Student: An aspartate beside a leucine and a phenylalanine marks this site on the bacterial ribonuclease VapC. How does our 80-residue minibinder meet it?

Target: MIVDASAILAILLEESDGDAMEDKLLSPRQRHAMSPVNYLEAAVKADGLKDTRKGAELNNLLADFGIEIVVVTPEQALLAREAYKQFGKGNHPAKLNLGDCFAYALAKARREPLLFKGDDFRMTDIEAAI

Starting design: DNALANAYIDYVKKNAKNPEEGIAMLAALLQAGVDMFDAKLKALADAGESDATKDMAQATKHNKRLFRKRILEMMYELSQ

Folding the sequences together gives this model.
């Protein structure tokens, strides 16, 4: 499945949804991928915390769950552009930011469900993992 | 951690009469292991927030994930 920054941050920050995200990521025979854009979004938030352990913990979570950071392709760039035009902040109630559009684009390009927290992606045509 | 998961798997392999019983035994042992890790995390939280207790809590969470992963993988293998 494709992992949005919101899903891995829910686990890292021990948010109420974190256990559900972890349970899904531990499902057998599942391969997981993340856009470098969403990894950077998650890392910037983790590195900005007062607890300096969170930056290293993020990388440990990716390793523990077998989340691969994959390349951004020209196809993904075009899909992200279309996602922003249709669902982007200021254009639609989904209010996707640039990072969200790359999570959307990766999930569409690979035809895989997206793991995320919150309601924004639910207002789109993306397949939700949970 | 991996030792606990391996001990549980070895016990189930020796004592389960069939794969379905093996899965049920592993599900119960998974919950028992999760409860043990959560009790350790609670004890660490009750001991206060030092750098040492935070490091031990992080290690305990990591070990809990590896334990769950190992048991869930074995349950899947038995379901095939």
């Amino acid at each position: 499945m494709i992992v949005d920054a919101s899903a891995i941050l829910a686990i890292l920050l021990e948010e109420s949804d974190g256990d559900a995200m972890e349970d899904k990521l531990l499902s057998p025979r599942q391969r997981h991928a993340m856009s470098p854009v969403n990894y950077l979004e998650a890392a910037v938030k983790a590195d900005g915390l007062k607890d300096t352990r969170k930056g290293a913990e993020l990388n440990n979570l990716l390793a523990d769950f077998g989340i691969e950071i994959v390349v951004v392709t020209p196809e993904q760039a075009l899909l992200a552009r279309e996602a922003y035009k249709q669902f982007g902040k200021g254009n639609h109630p989904a209010k996707l930011n640039l990072g969200d559009c790359f999570a959307y684009a990766l999930a569409k390009a690979r035809r895989e469900p997206l793991l995320f927290k919150g309601d924004d992606f639910r207002m789109t045509d993306i397949e939700a993992a949970i | 951690d991996n030792a606990l998961a391996n001990a549980y798997i070895d016990y189930v392999k020796k004592n389960a009469k069939n794969p379905e019983e093996g899965i049920a035994m592993l599900a119960a042992l998974l919950q028992a292991g999760v409860d043990m890790f959560d009790a350790k995390l609670k004890a660490l939280a009750d001991a206060g927030e030092s750098d040492a207790t935070k490091d031990m809590a992080q290690a305990t969470k990591h070990n809990k994930r590896l334990f769950r992963k190992r048991i869930l993988e074995m349950m899947y293998e038995l379901s095939q």

Tutor: Its third helix lies across that aspartate, target Asp64, and substitutions fall in this helix unless we say otherwise. Every structure and binding outcome here is predicted, and none is measured.

Student: Binder Arg65 forms a salt bridge with target Asp64 and rests against Leu61 and Phe65. What is the predicted effect of R65K on binding?

Tutor: Negative, and strongly so. No reliable complex emerges. Lysine keeps the charge, so arginine's reach and broad, flat tip probably matter.

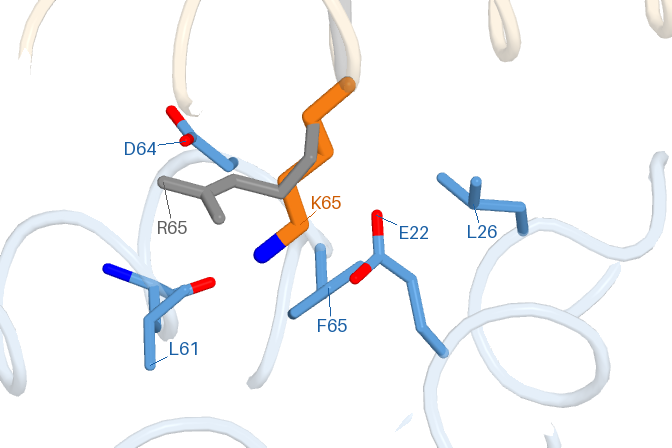
R65K is overlaid on the earlier pose, old side chain gray and new orange, with target Leu61, Asp64 and Phe65 in blue. Each close-up shows one of several predicted models, with close polar atoms joined by dashes; some don't hold up in repeat predictions, and the text doesn't count them.

Student: Binder Gln58 touches target Glu57, while Arg68 pairs with target Glu22 and Asp23 and leans on Leu26. How does Q58V+R68W bind compared with the start?

Tutor: Far more weakly, by prediction, with no settled placement. Losing the salt bridges is a plausible cause, though the substitutions aren't separated.

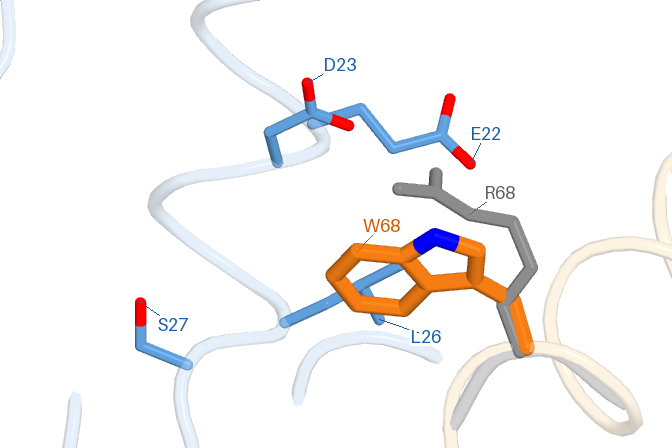
R68W is overlaid on the earlier pose near target Glu22, Asp23 and Leu26.

Student: R65E+K69E replaces binder Arg65, partner of target Asp64, and Lys69, which grazes target Leu26 and Asp64. Does it cost anything?

Tutor: Yes, much predicted binding is lost, and the docking becomes uncertain. The new carboxylates probably repel this acidic patch.

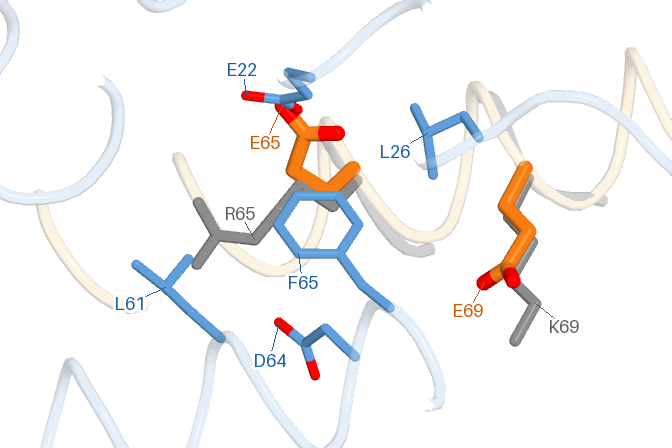
R65E+K69E is overlaid on the earlier pose near target Glu22, Leu26 and Asp64.

Student: Is R65H, replacing the same arginine over target Leu61, Asp64 and Phe65, expected to increase affinity?

Tutor: No, a large decrease is expected, without a dependable pose. Histidine, shorter and mostly neutral, is unlikely to sustain the salt bridge.

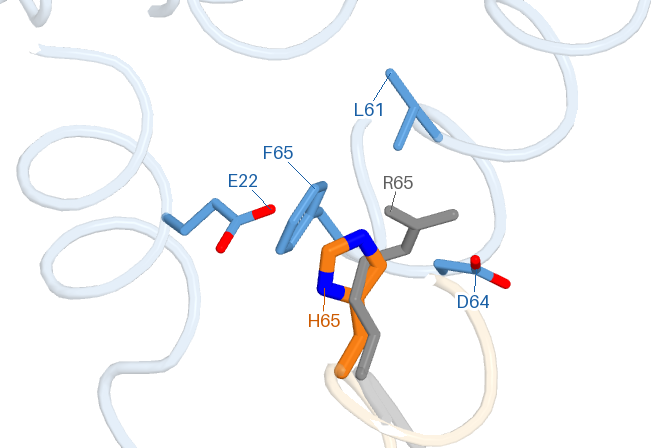
R65H appears with target Glu22, Leu61, Asp64 and Phe65.

Student: Would Q58I, replacing the glutamine against target Glu57, leave the design binding any differently?

Tutor: Yes, more strongly in the prediction. Ile58 lies against target Arg53, probably offering a nonpolar surface to its hydrocarbon stem. This becomes the working design.

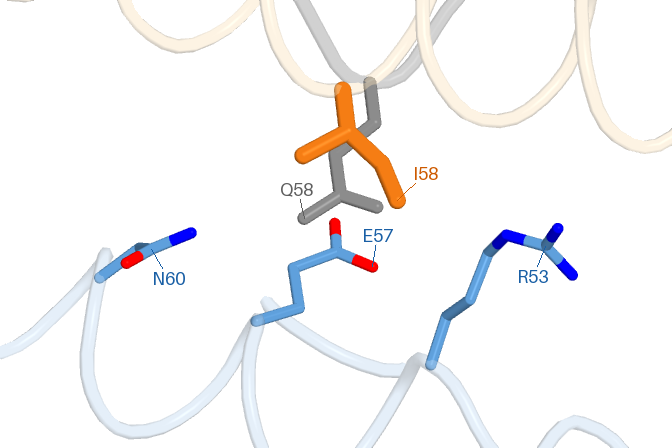
Q58I appears with target Arg53, Glu57 and Asn60.

Student: Binder His62 hydrogen-bonds to target Asp64. What is the predicted effect of H62Y?

Tutor: Sharply negative, with no trustworthy complex. Tyrosine's larger rigid ring may not fit while keeping that bond.

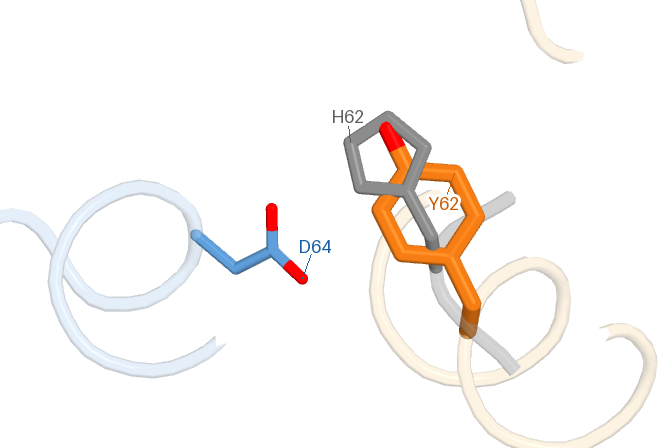
H62Y is shown beside target Asp64.

Student: Binder Val34, in helix 2, has no lasting target contact, and Lys61 pairs with target Glu14. How does V34D+K61E compare with the working design?

Tutor: It is modelled to bind much more weakly, its placement unresolved. Glu61 may repel target Glu14, but Asp34 could also disturb the binder's fold.

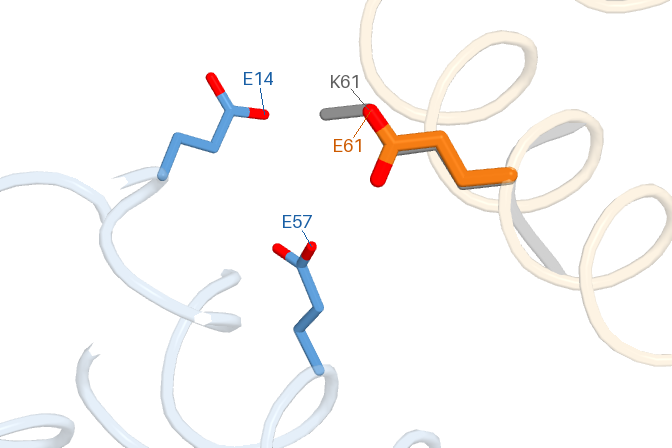
K61E is overlaid on the earlier pose near target Glu14 and Glu57.

Student: Binder Asp51 and Lys61 form salt bridges with target Arg53 and Glu14 respectively, and binder Lys54 sits against that arginine despite their like charges. Does D51Y+K54E+K61L cost anything?

Tutor: Yes, predicted binding falls steeply, and no clear pose remains. Removing those bridges probably outweighs any relief of repulsion, though the blame can't be divided.

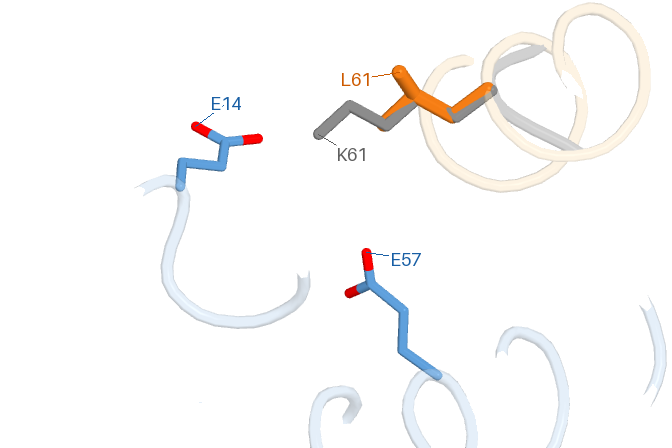
K61L is overlaid on the earlier pose near target Glu14 and Glu57.

Student: E21D+H62S+M75Q replaces the histidine bonded to target Asp64, plus binder Glu21 in helix 2 and Met75, neither in steady target contact. Is higher affinity expected?

Tutor: Yes, an increase is expected. Ser62 keeps the hydrogen bond, and binder Leu66 now meets target Asp64, perhaps because serine leaves room. Binder Asp21 and Gln75 still lack steady contacts but may contribute. All three join the working design.

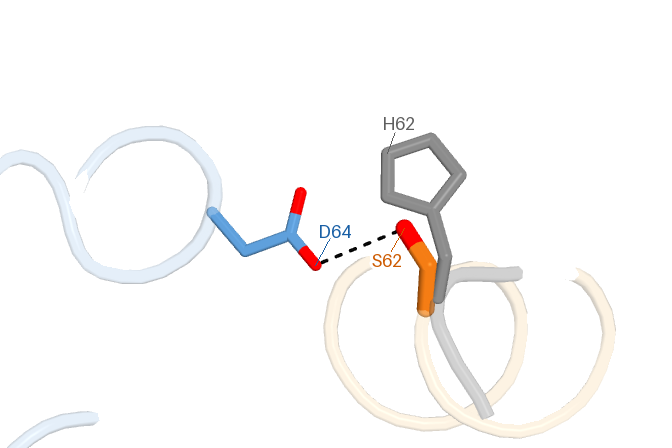
H62S is shown beside target Asp64.

Student: Binder Ile58 now touches target Arg53 and Glu57, while Lys69 skims target Leu26 and Asp64 through Gly66. Would I58M+K69A bind any differently?

Tutor: No, essentially no differently, as modelled. Met58 rests on target Ala56 and Glu57, and Ala69 just brushes target Leu26. Methionine may serve as another nonpolar contact. The working design stays.

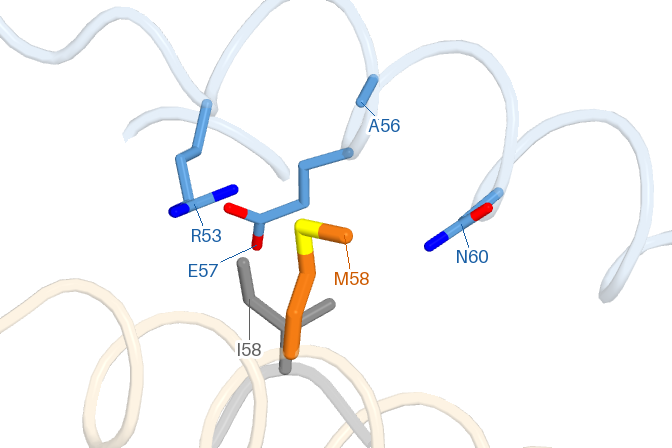
I58M appears with target Arg53, Ala56 and Glu57.

Student: K69R+L72Y changes that lightly engaged lysine and binder Leu72, which grazes target Leu26 and Pro28. What is the predicted effect?

Tutor: Negative. Yet Arg69 hydrogen-bonds to the backbone of target Asp64, Tyr72 rests on target Leu26, and binder Arg65 gains a salt bridge to target Glu22. These contacts don't explain the decline.

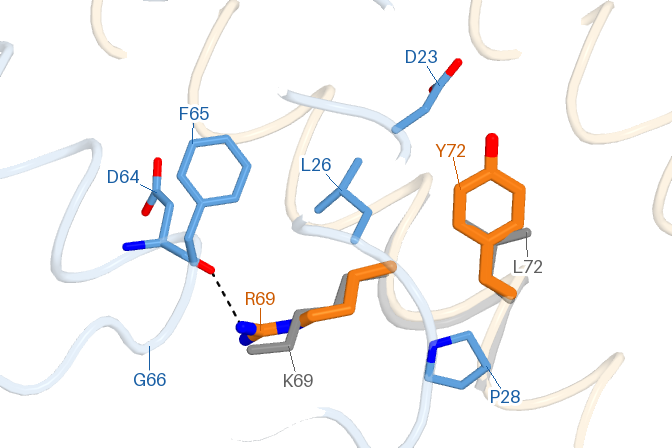
K69R+L72Y appears with target Leu26, Pro28 and Asp64.

Student: Binder Arg65 bridges to target Asp64 and touches Glu22, Leu61 and Phe65, while binder Leu66 meets the same aspartate. How does R65Y+L66R bind by comparison?

Tutor: More weakly than the working design, by prediction. Tyr65 keeps those neighbours and hydrogen-bonds to target Glu22, while Arg66 takes over the salt bridge. Binder Lys61 pairs with target Glu57 but nears the like-charged target Lys54. The relocated bridge may be an imperfect replacement.

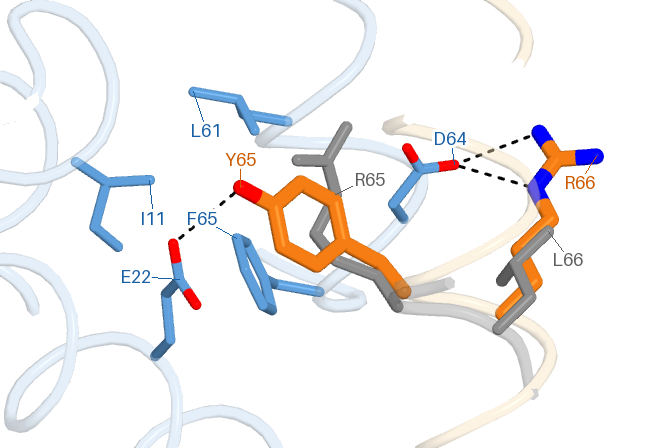
R65Y+L66R appears with target Glu22, Leu61, Asp64 and Phe65.

Student: Does R68L cost anything, given that arginine's contacts with target Glu22, Asp23 and Leu26?

Tutor: Yes, predicted binding is reduced. Leu68 still touches target Leu26 but cannot form the salt bridges, which suggests that they matter.

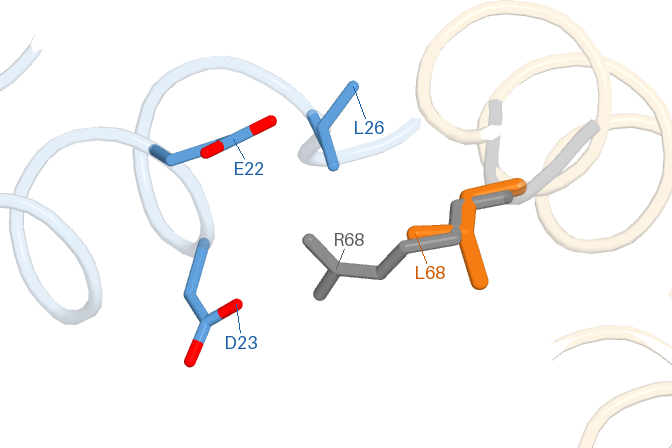
R68L appears with target Glu22, Asp23 and Leu26.

Student: Binder Asn18, in a loop, has no steady target contact, and Ile58 lies on target Arg53 and Glu57. Is N18S+I58Q expected to raise affinity?

Tutor: No, a decrease is expected. Ser18 remains unengaged, and Gln58 keeps only target Glu57. This mirrors Q58I and supports a role for nonpolar packing here.

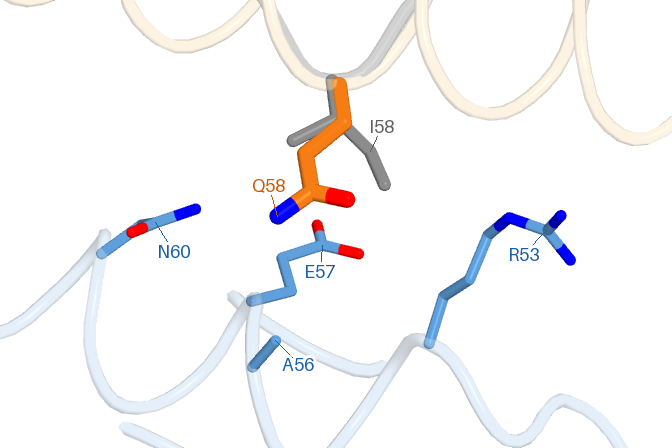
I58Q appears with target Arg53, Ala56 and Glu57.

Student: Binder Asp55 pairs with target Arg53, which the binder's Ile58 also touches. Would D55K+I58K bind any differently?

Tutor: Yes, far more weakly in the prediction, with no convincing placement. The added lysines probably repel that arginine.

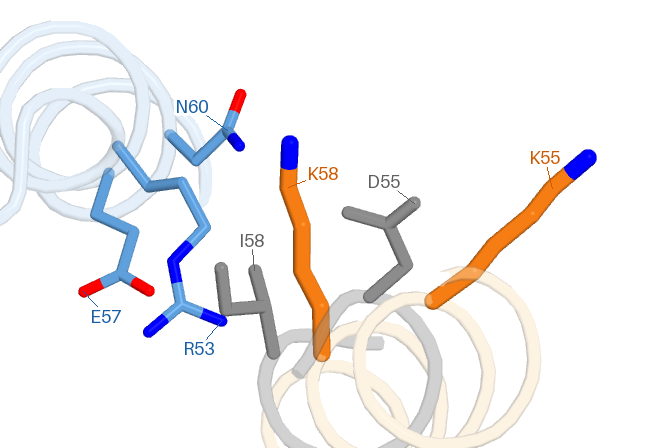
D55K+I58K appears with target Arg53, Glu57 and Asn60.

Student: Binder Ala32, in helix 2, lacks steady target contact, and Ser62 hydrogen-bonds to target Asp64. What is the predicted effect of A32K+S62R?

Tutor: Positive. Arg62 lies against target Asn60 and Asp64, forming a salt bridge with the latter. Binder Asp51 loses its packing against target Arg53 but keeps the charge pair. The new bridge is the likelier cause, since Lys32 stays unengaged, though neither substitution is isolated. Both enter the working design.

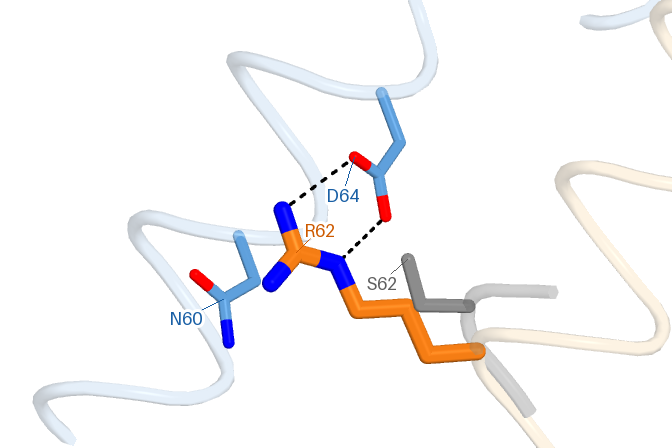
S62R appears with target Asn60 and Asp64.

Student: Binder Lys61 and Arg65 pair with target Glu14 and Asp64 respectively, and Tyr76 rests on the target's loop at Pro28 and Arg29. How does K61T+R65H+Y76E compare?

Tutor: It is predicted to bind far more weakly, with no reliable complex. R65H was already damaging alone, so the cost of the other two is unclear.

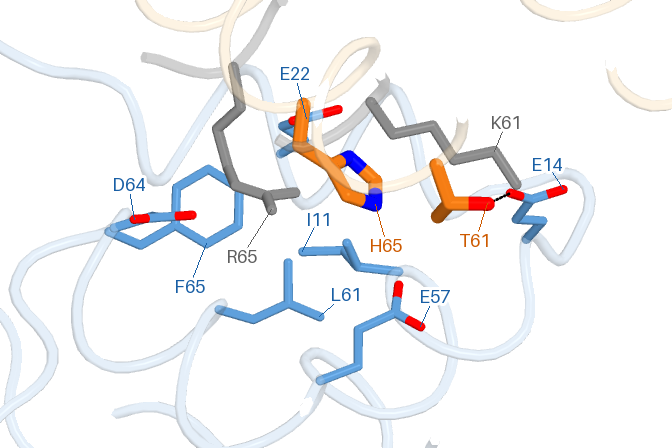
K61T+R65H appears with target Glu14, Leu61, Asp64 and Phe65.

Student: Which design comes out best overall?

Tutor: The one carrying E21D+A32K+Q58I+H62R+M75Q. It is predicted to bind far better than the start, with a confidently modelled interface.

Final design: DNALANAYIDYVKKNAKNPEDGIAMLAALLQKGVDMFDAKLKALADAGESDATKDMAIATKRNKRLFRKRILEMQYELSQ

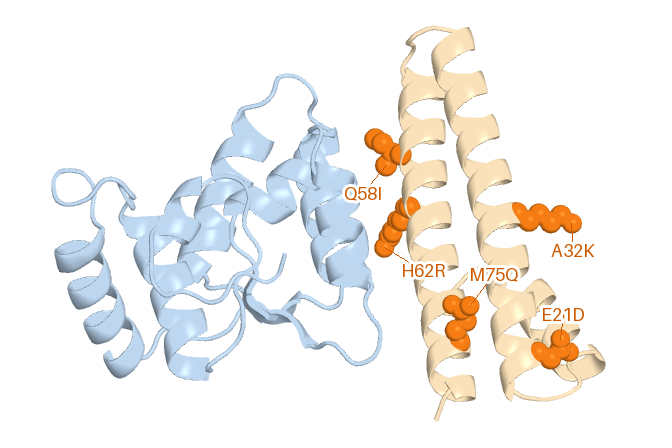
The final complex shows the target in pale blue and the binder in pale orange, with side chains that differ from the start as orange spheres.

Student: So what does this target want from a binder?

Tutor: The predictions favor a helix whose charges complement the site. Binder position 65 prefers arginine, which pairs with target Asp64 while covering Leu61 and Phe65. Arginine also suits position 68, facing target Glu22 and Asp23, and position 62, where serine can also bond to target Asp64. Near target Arg53, they favor a nonpolar residue such as isoleucine at binder position 58.

They also support keeping binder Asp51 and Asp55 for target Arg53, binder Lys61 for target Glu14, and binder Tyr76 for the target's loop, though that evidence comes only from combined substitutions. They disfavor lysine or histidine at 65, tyrosine at 62, uncharged replacements at 68, and new charges facing like charges. Extra contacts alone do not guarantee better predicted binding.